# Editing a minibinder against a DUF1579 protein

The target is a DUF1579 domain-containing protein from Micromonosporaceae: MAQNDFDFFHGKWSVHNRRLTEDGWIEFPADCSVRGLVGGIGFVDEMTFPTLGSGGSTIGLYDSNRGLWAHYWVSTRDGVLQPPVFGTSAGEFYGDDEVDGKPVKVRYLWDVHSNDAFRWEQAFSSDGELTWETNWVMEFSRIV

The starting design is a 63-residue helical minibinder: MVTLEDLDGMSDDELQEYIHEYARSPTAKLRGNPNLSPEERERFEALRAVYRTAILELARRRR

The site spans target strands and loops, with hydrophobic Leu68, Phe86 and Tyr94 among charged Arg66, Glu92, Asp111 and Glu129. The binder meets it with helix 4, helix 2 and a loop. All structures and binding outcomes here come from computation rather than experiment.

## 1. T27Y/R60E

Binder Thr27, in helix 3, and Arg60, in helix 4, have no steady target contacts. In silico, T27Y/R60E should lower affinity. Neither replacement engages the target, and although binder Tyr51 gains contact with target Tyr94, the contacts don't explain the decline. The starting design stays.

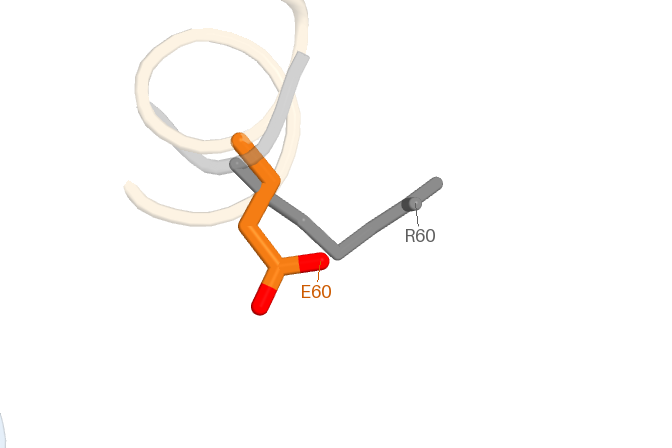
R60E, with the old side chain gray and the new one orange; target residues, blue elsewhere, are too distant to draw. Only one of the repeated predictions is pictured each time, with dashes for its possible hydrogen bonds; some don't hold up in repeat predictions, and the text doesn't count them.

## 2. E17R

This edit reverses the charge of binder Glu17, a helix 2 residue without a target partner. E17R is predicted to make the design bind about as before. Arg17 finds no partner either, which probably explains the indifference. The edit is dropped.

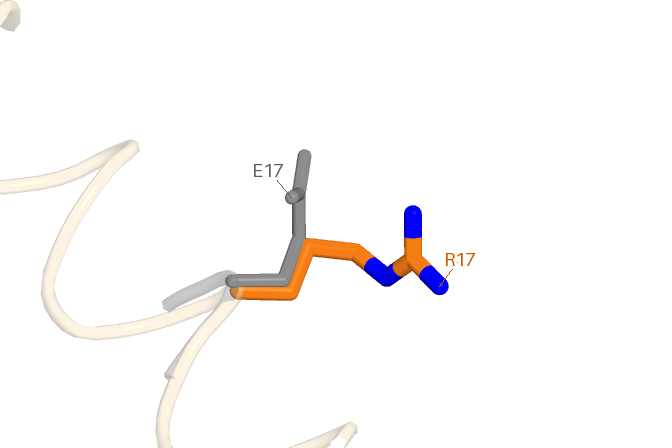
E17R, with no target residue close enough to draw.

## 3. R62K

Binder Arg62, in helix 4, rests against target Arg66. Introducing R62K is expected to leave binding essentially intact. Lysine loses that contact, and binder Gln16 loses its hydrogen bond to the Arg66 backbone, suggesting neither interaction contributes much. Arg62 stays.

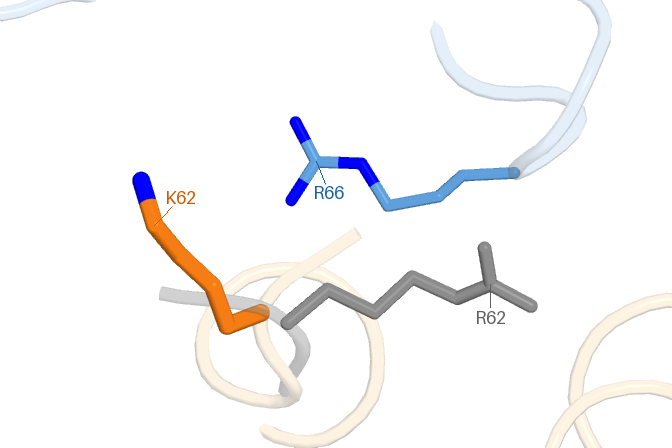
R62K beside target Arg66.

## 4. Y51E/A59P

In helix 4, binder Tyr51 hydrogen-bonds to target Thr88 and touches Glu92, while binder Ala59 touches target Phe86 and makes a backbone hydrogen bond with Arg66. For this mutant, predicted binding persists roughly unchanged.

Glu51 only grazes target Thr88, whereas Pro59 keeps alanine's contacts and adds target Leu68. A loss and a gain may cancel. Neither edit is kept.

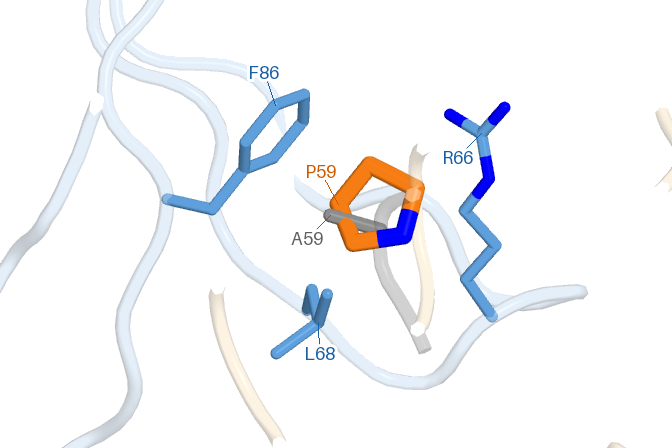
A59P with target Arg66, Leu68 and Phe86.

## 5. Q16I/L58F

Binder Gln16, in helix 2, hydrogen-bonds to the target backbone at Asn65 and Arg66 and touches Gly67. Binder Leu58, in helix 4, lies against target Arg66 and Leu68. Basically, Q16I/L58F pushes predicted binding upward.

Ile16 gives up the hydrogen bonds but still touches target Arg66, whose backbone now bonds to binder His20. Phe58 keeps leucine's partners and reaches target Phe86. Fuller coverage of this hydrophobic patch plausibly helps, though neither edit is tested alone. This becomes the best design so far.

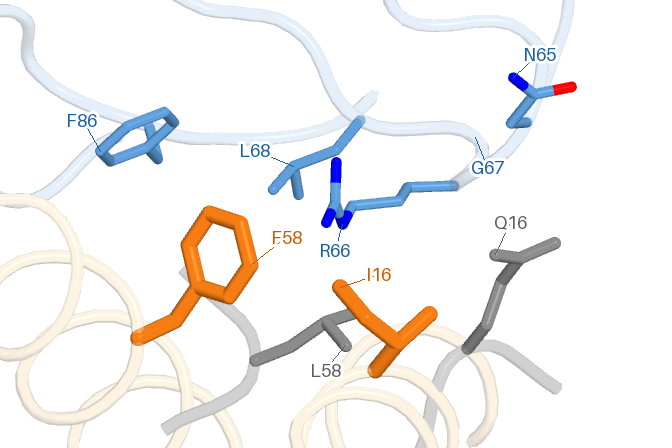
Q16I/L58F with target Asn65, Arg66, Gly67, Leu68 and Phe86.

## 6. R48I/F58Y

Binder Arg48, in helix 4, forms a salt bridge with target Glu92; binder Phe58 covers target Arg66, Leu68 and Phe86. In silico, R48I/F58Y should lower affinity sharply.

Tyr58 keeps its packing and adds a hydrogen bond to target Arg66. Ile48 touches Glu92 but cannot pair with its charge, and binder Arg31 loses its bridge to target Asp111. Lost charge pairing is a likely cause, though the new hydroxyl may also cost something. Both edits are dropped.

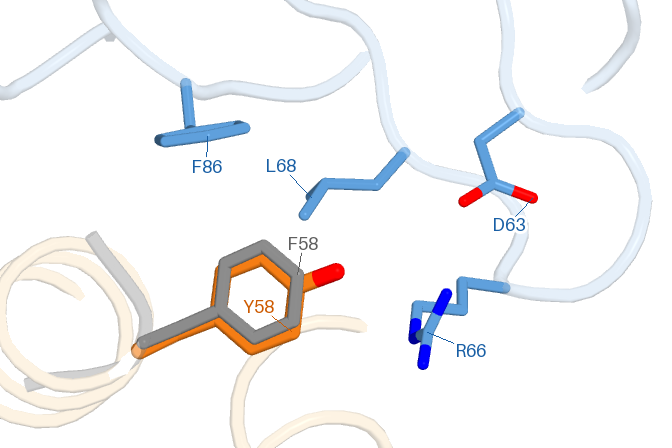
F58Y with target Asp63, Arg66, Leu68 and Phe86.

## 7. R31K/R63G

The binder's loop residue Arg31 bonds to the target backbone at Ala90 and Trp110, touches Leu109, and bridges to Glu92 and Asp111. The binder's terminal Arg63 pairs with target Asp96. R31K/R63G is predicted to make the design bind worse.

Lys31 keeps the Trp110 bond and touches target Gly91 and Glu92, but both positions lose their salt bridges. Lysine probably cannot reproduce arginine's fan of hydrogen bonds, though Gly63 may share the blame. Both arginines stay.

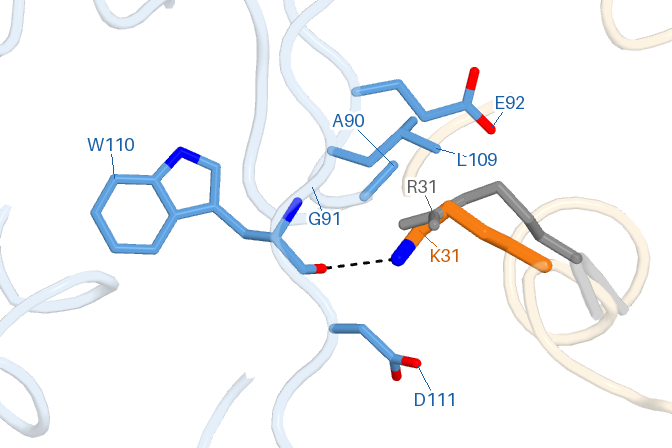
R31K with target Ala90, Gly91, Glu92, Leu109, Trp110 and Asp111.

## 8. Y51E/R52Y

Binder Tyr51 bonds to target Thr88 and the Glu92 backbone and leans on Tyr94. Its helix neighbor Arg52 lies against target Tyr94, Glu129 and Trp132. Introducing Y51E/R52Y is expected to lower binding greatly.

The mutant cannot be placed reliably, so its contacts are unknown. Glu51 is tolerated in mutant 4, which casts suspicion on Tyr52, but the background and companion edit differ. Neither edit is kept.

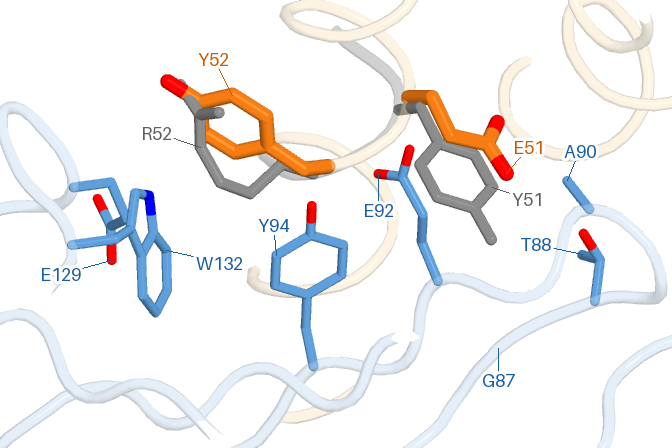
Y51E/R52Y with target residues including Thr88, Glu92, Tyr94, Glu129 and Trp132.

## 9. L47A

Binder Leu47 sits in helix 4 without a lasting target contact. For the L47A mutant, predicted binding improves. Ala47 has no partner either, and binder Arg62 loses contact with target Phe86, so the contacts don't explain the gain. L47A joins the best design so far.

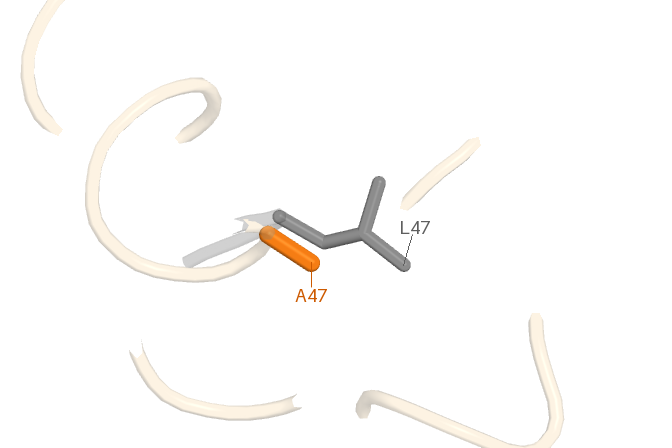
L47A, with no target residue near enough to show.

## 10. T27I/R52M

Binder Thr27 has no steady partner, while Arg52 touches target Tyr94, Glu129 and Trp132. Basically, T27I/R52M pushes computed binding upward.

Ile27 remains out of contact, and Met52 keeps arginine's neighbors. Arg52's salt bridge to Glu129 disappeared in mutant 5, so methionine may suit these aromatic rings by packing without burying a charge. Ile27 could also contribute, and both edits carry forward.

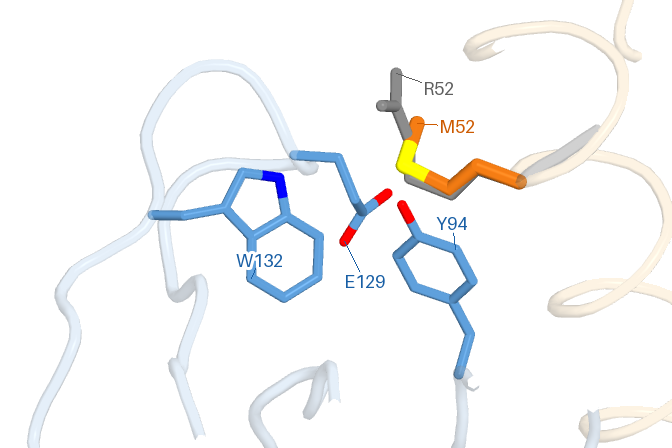
R52M with target Tyr94, Glu129 and Trp132.

## 11. Y51D/R63I

Binder Tyr51 bonds to target Thr88 and Glu92 and touches Tyr94; binder Arg63 pairs with target Asp96. In silico, Y51D/R63I should lower affinity substantially.

Asp51 loses tyrosine's bonds and packing and puts negative charge near target Glu92, while Ile63 abandons Asp96. Either could hurt. The longer Glu51 of mutant 4 shows no such charge conflict, which may partly explain the difference. Both edits are discarded.

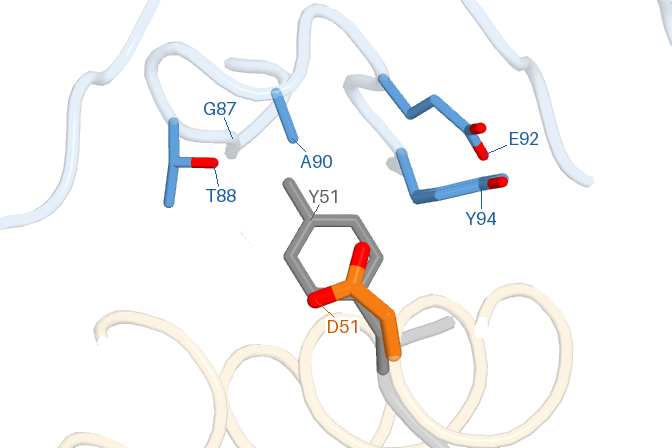
Y51D with target Gly87, Thr88, Ala90, Glu92 and Tyr94.

## 12. D12E/A28L

Binder Asp12, in helix 2, brushes target Arg66, and binder Ala28, in helix 3, brushes target Ala90. D12E/A28L is predicted to make the design bind much as before.

The longer Glu12 forms a salt bridge with Arg66, while Leu28 stays peripheral. However, binder Arg31 loses its bonds to target Gly91 and Trp110 and its Leu109 contact, perhaps offsetting the gain. Neither edit carries forward.

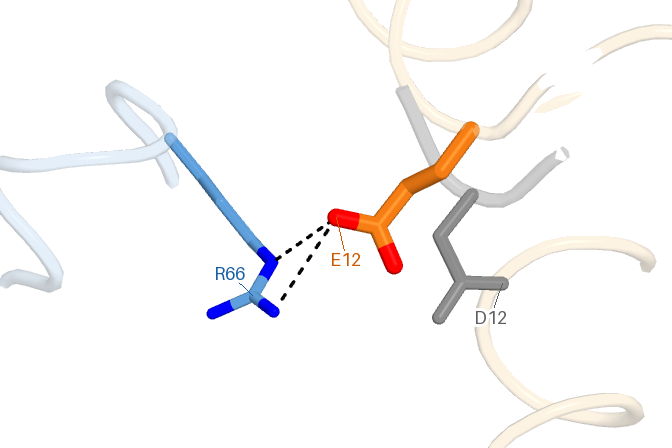
D12E beside target Arg66.

## 13. R31M/M52V

Binder Arg31 bonds to the target backbone at Ala90, Gly91 and Trp110 and pairs with Asp111. Binder Met52 touches target Tyr94, Glu129 and Trp132. Introducing R31M/M52V is expected to lower binding steeply.

Met31 merely rests on target Glu92, and the shorter Val52 misses Trp132. Losing the polar network and losing reach probably both matter. The edits are dropped.

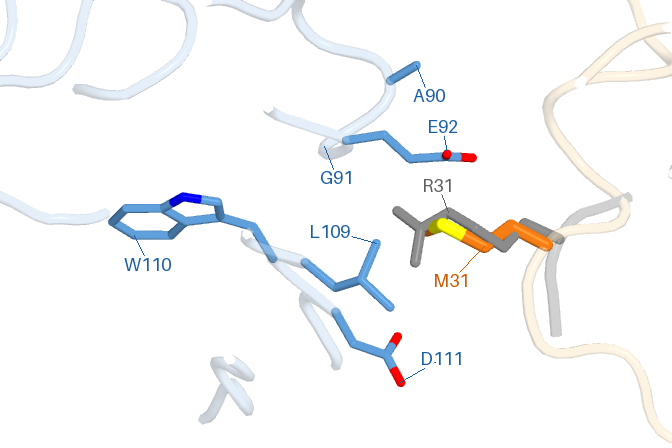
R31M with target Ala90, Gly91, Glu92, Leu109, Trp110 and Asp111.

## 14. I16Y

Binder Ile16 sits against target Arg66. For the I16Y mutant, modelled binding deteriorates severely.

Tyr16 still touches Arg66, but binder Ile19 loses target Leu68, and binder His20 loses target Met1 and its bond to the Arg66 backbone. Despite some new contacts elsewhere, the bulky ring seems to unseat helix 2. Ile16 stays.

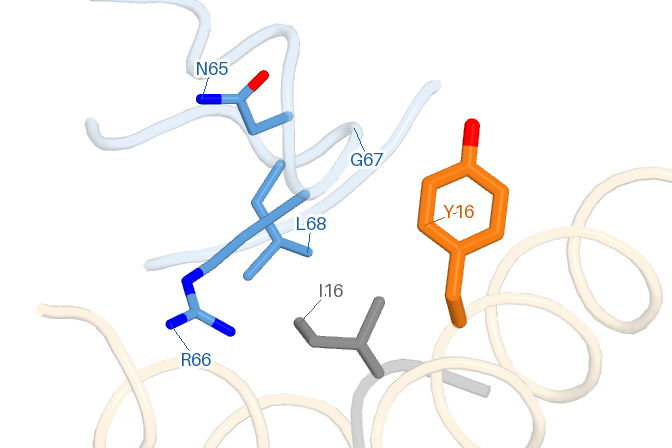
I16Y with target Asn65, Arg66, Gly67 and Leu68.

## 15. R48K/L56A

Binder Arg48 pairs with target Glu92 near Arg107. Further along helix 4, Leu56 nestles against target Tyr94, Gly95, Lys105 and Glu129. Basically, R48K/L56A pushes predicted binding far downward.

No trustworthy bound arrangement emerges. Alanine may leave a packing gap and lysine may pair less well, but their effects cannot be separated. Neither is kept.

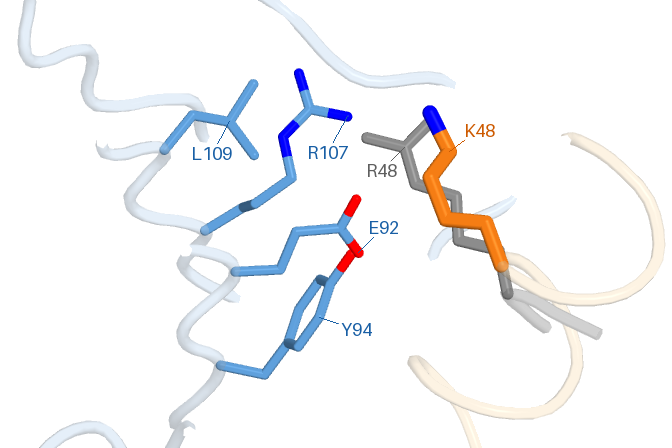
R48K with target Glu92, Tyr94, Arg107 and Leu109.

## 16. Y51H/A59Y

Binder Tyr51 engages target Thr88, Glu92 and Tyr94, and binder Ala59 touches target Phe86. In silico, Y51H/A59Y should lower affinity greatly.

His51 retains only packing against Glu92. Tyr59 reaches target Gly95 and Asp96, while binder Leu56 loses Gly95. Missing hydrogen bonds, crowding or both may be responsible. Both edits are dropped.

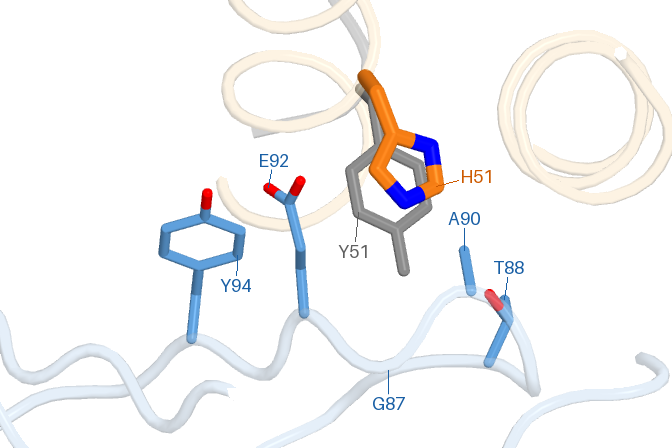
Y51H with target Gly87, Thr88, Ala90, Glu92 and Tyr94.

## 17. H20E

Binder His20, in helix 2, touches target Met1 and bonds to the backbone of Arg66 and Gly67. H20E is predicted to make the design bind worse. Glu20 only skims target Tyr62 and Gly67, probably because a carboxylate cannot donate hydrogen bonds to backbone carbonyls. His20 stays.

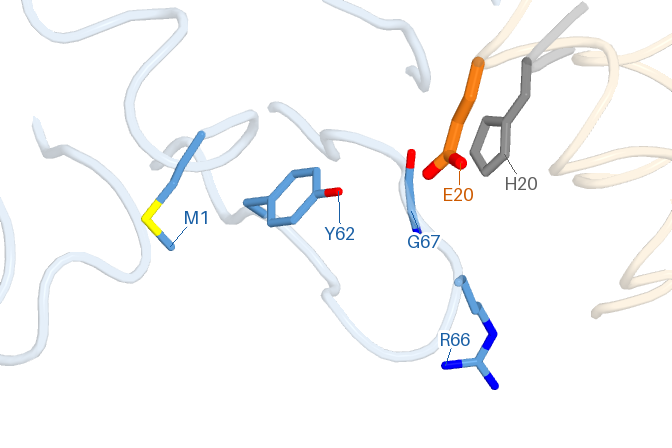
H20E with target Met1, Tyr62, Arg66 and Gly67.

## What this target wants

The overall best design carries Q16I/T27I/L47A/R52M/L58F and is predicted to bind far better than the start, with a confidently modelled interface.

Its sequence is: MVTLEDLDGMSDDELIEYIHEYARSPIAKLRGNPNLSPEERERFEAARAVYMTAILEFARRRR

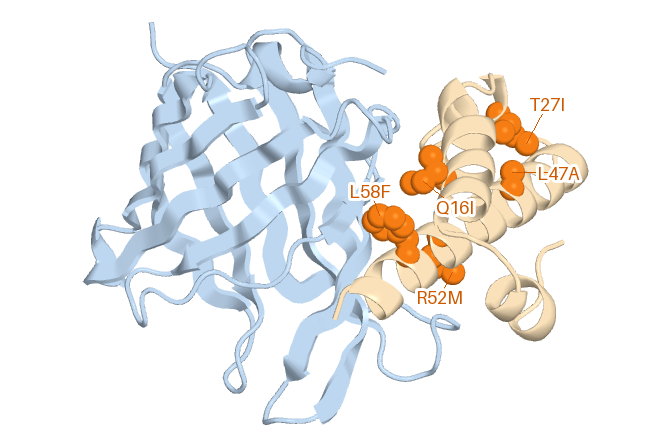
The final complex, with the target pale blue, the binder pale orange and changed side chains as orange spheres.

The predictions favor hydrophobic side chains along binder helix 4. Met52, Ile55, Leu56 and Phe58 together cover target Leu68, Phe86, Tyr94 and Trp132. Away from the contacts, alanine is preferred to leucine at binder position 47, for unclear reasons.

Around that packing, they favor polar groups that reach the target's backbone and acidic side chains: binder His20 and Tyr51 for hydrogen bonds, and Arg31, Arg48 and Arg63 to pair with target Asp111, Glu92 and Asp96, respectively. Of these, only His20 is tested alone, and replacing Tyr51 is tolerated once, alongside Pro59.

The predictions disfavor a bulky tyrosine in place of binder Ile16 and glutamate at position 20. Paired edits also caution against removing those arginines, shortening binder residues 52 or 56, or putting aspartate near target Glu92.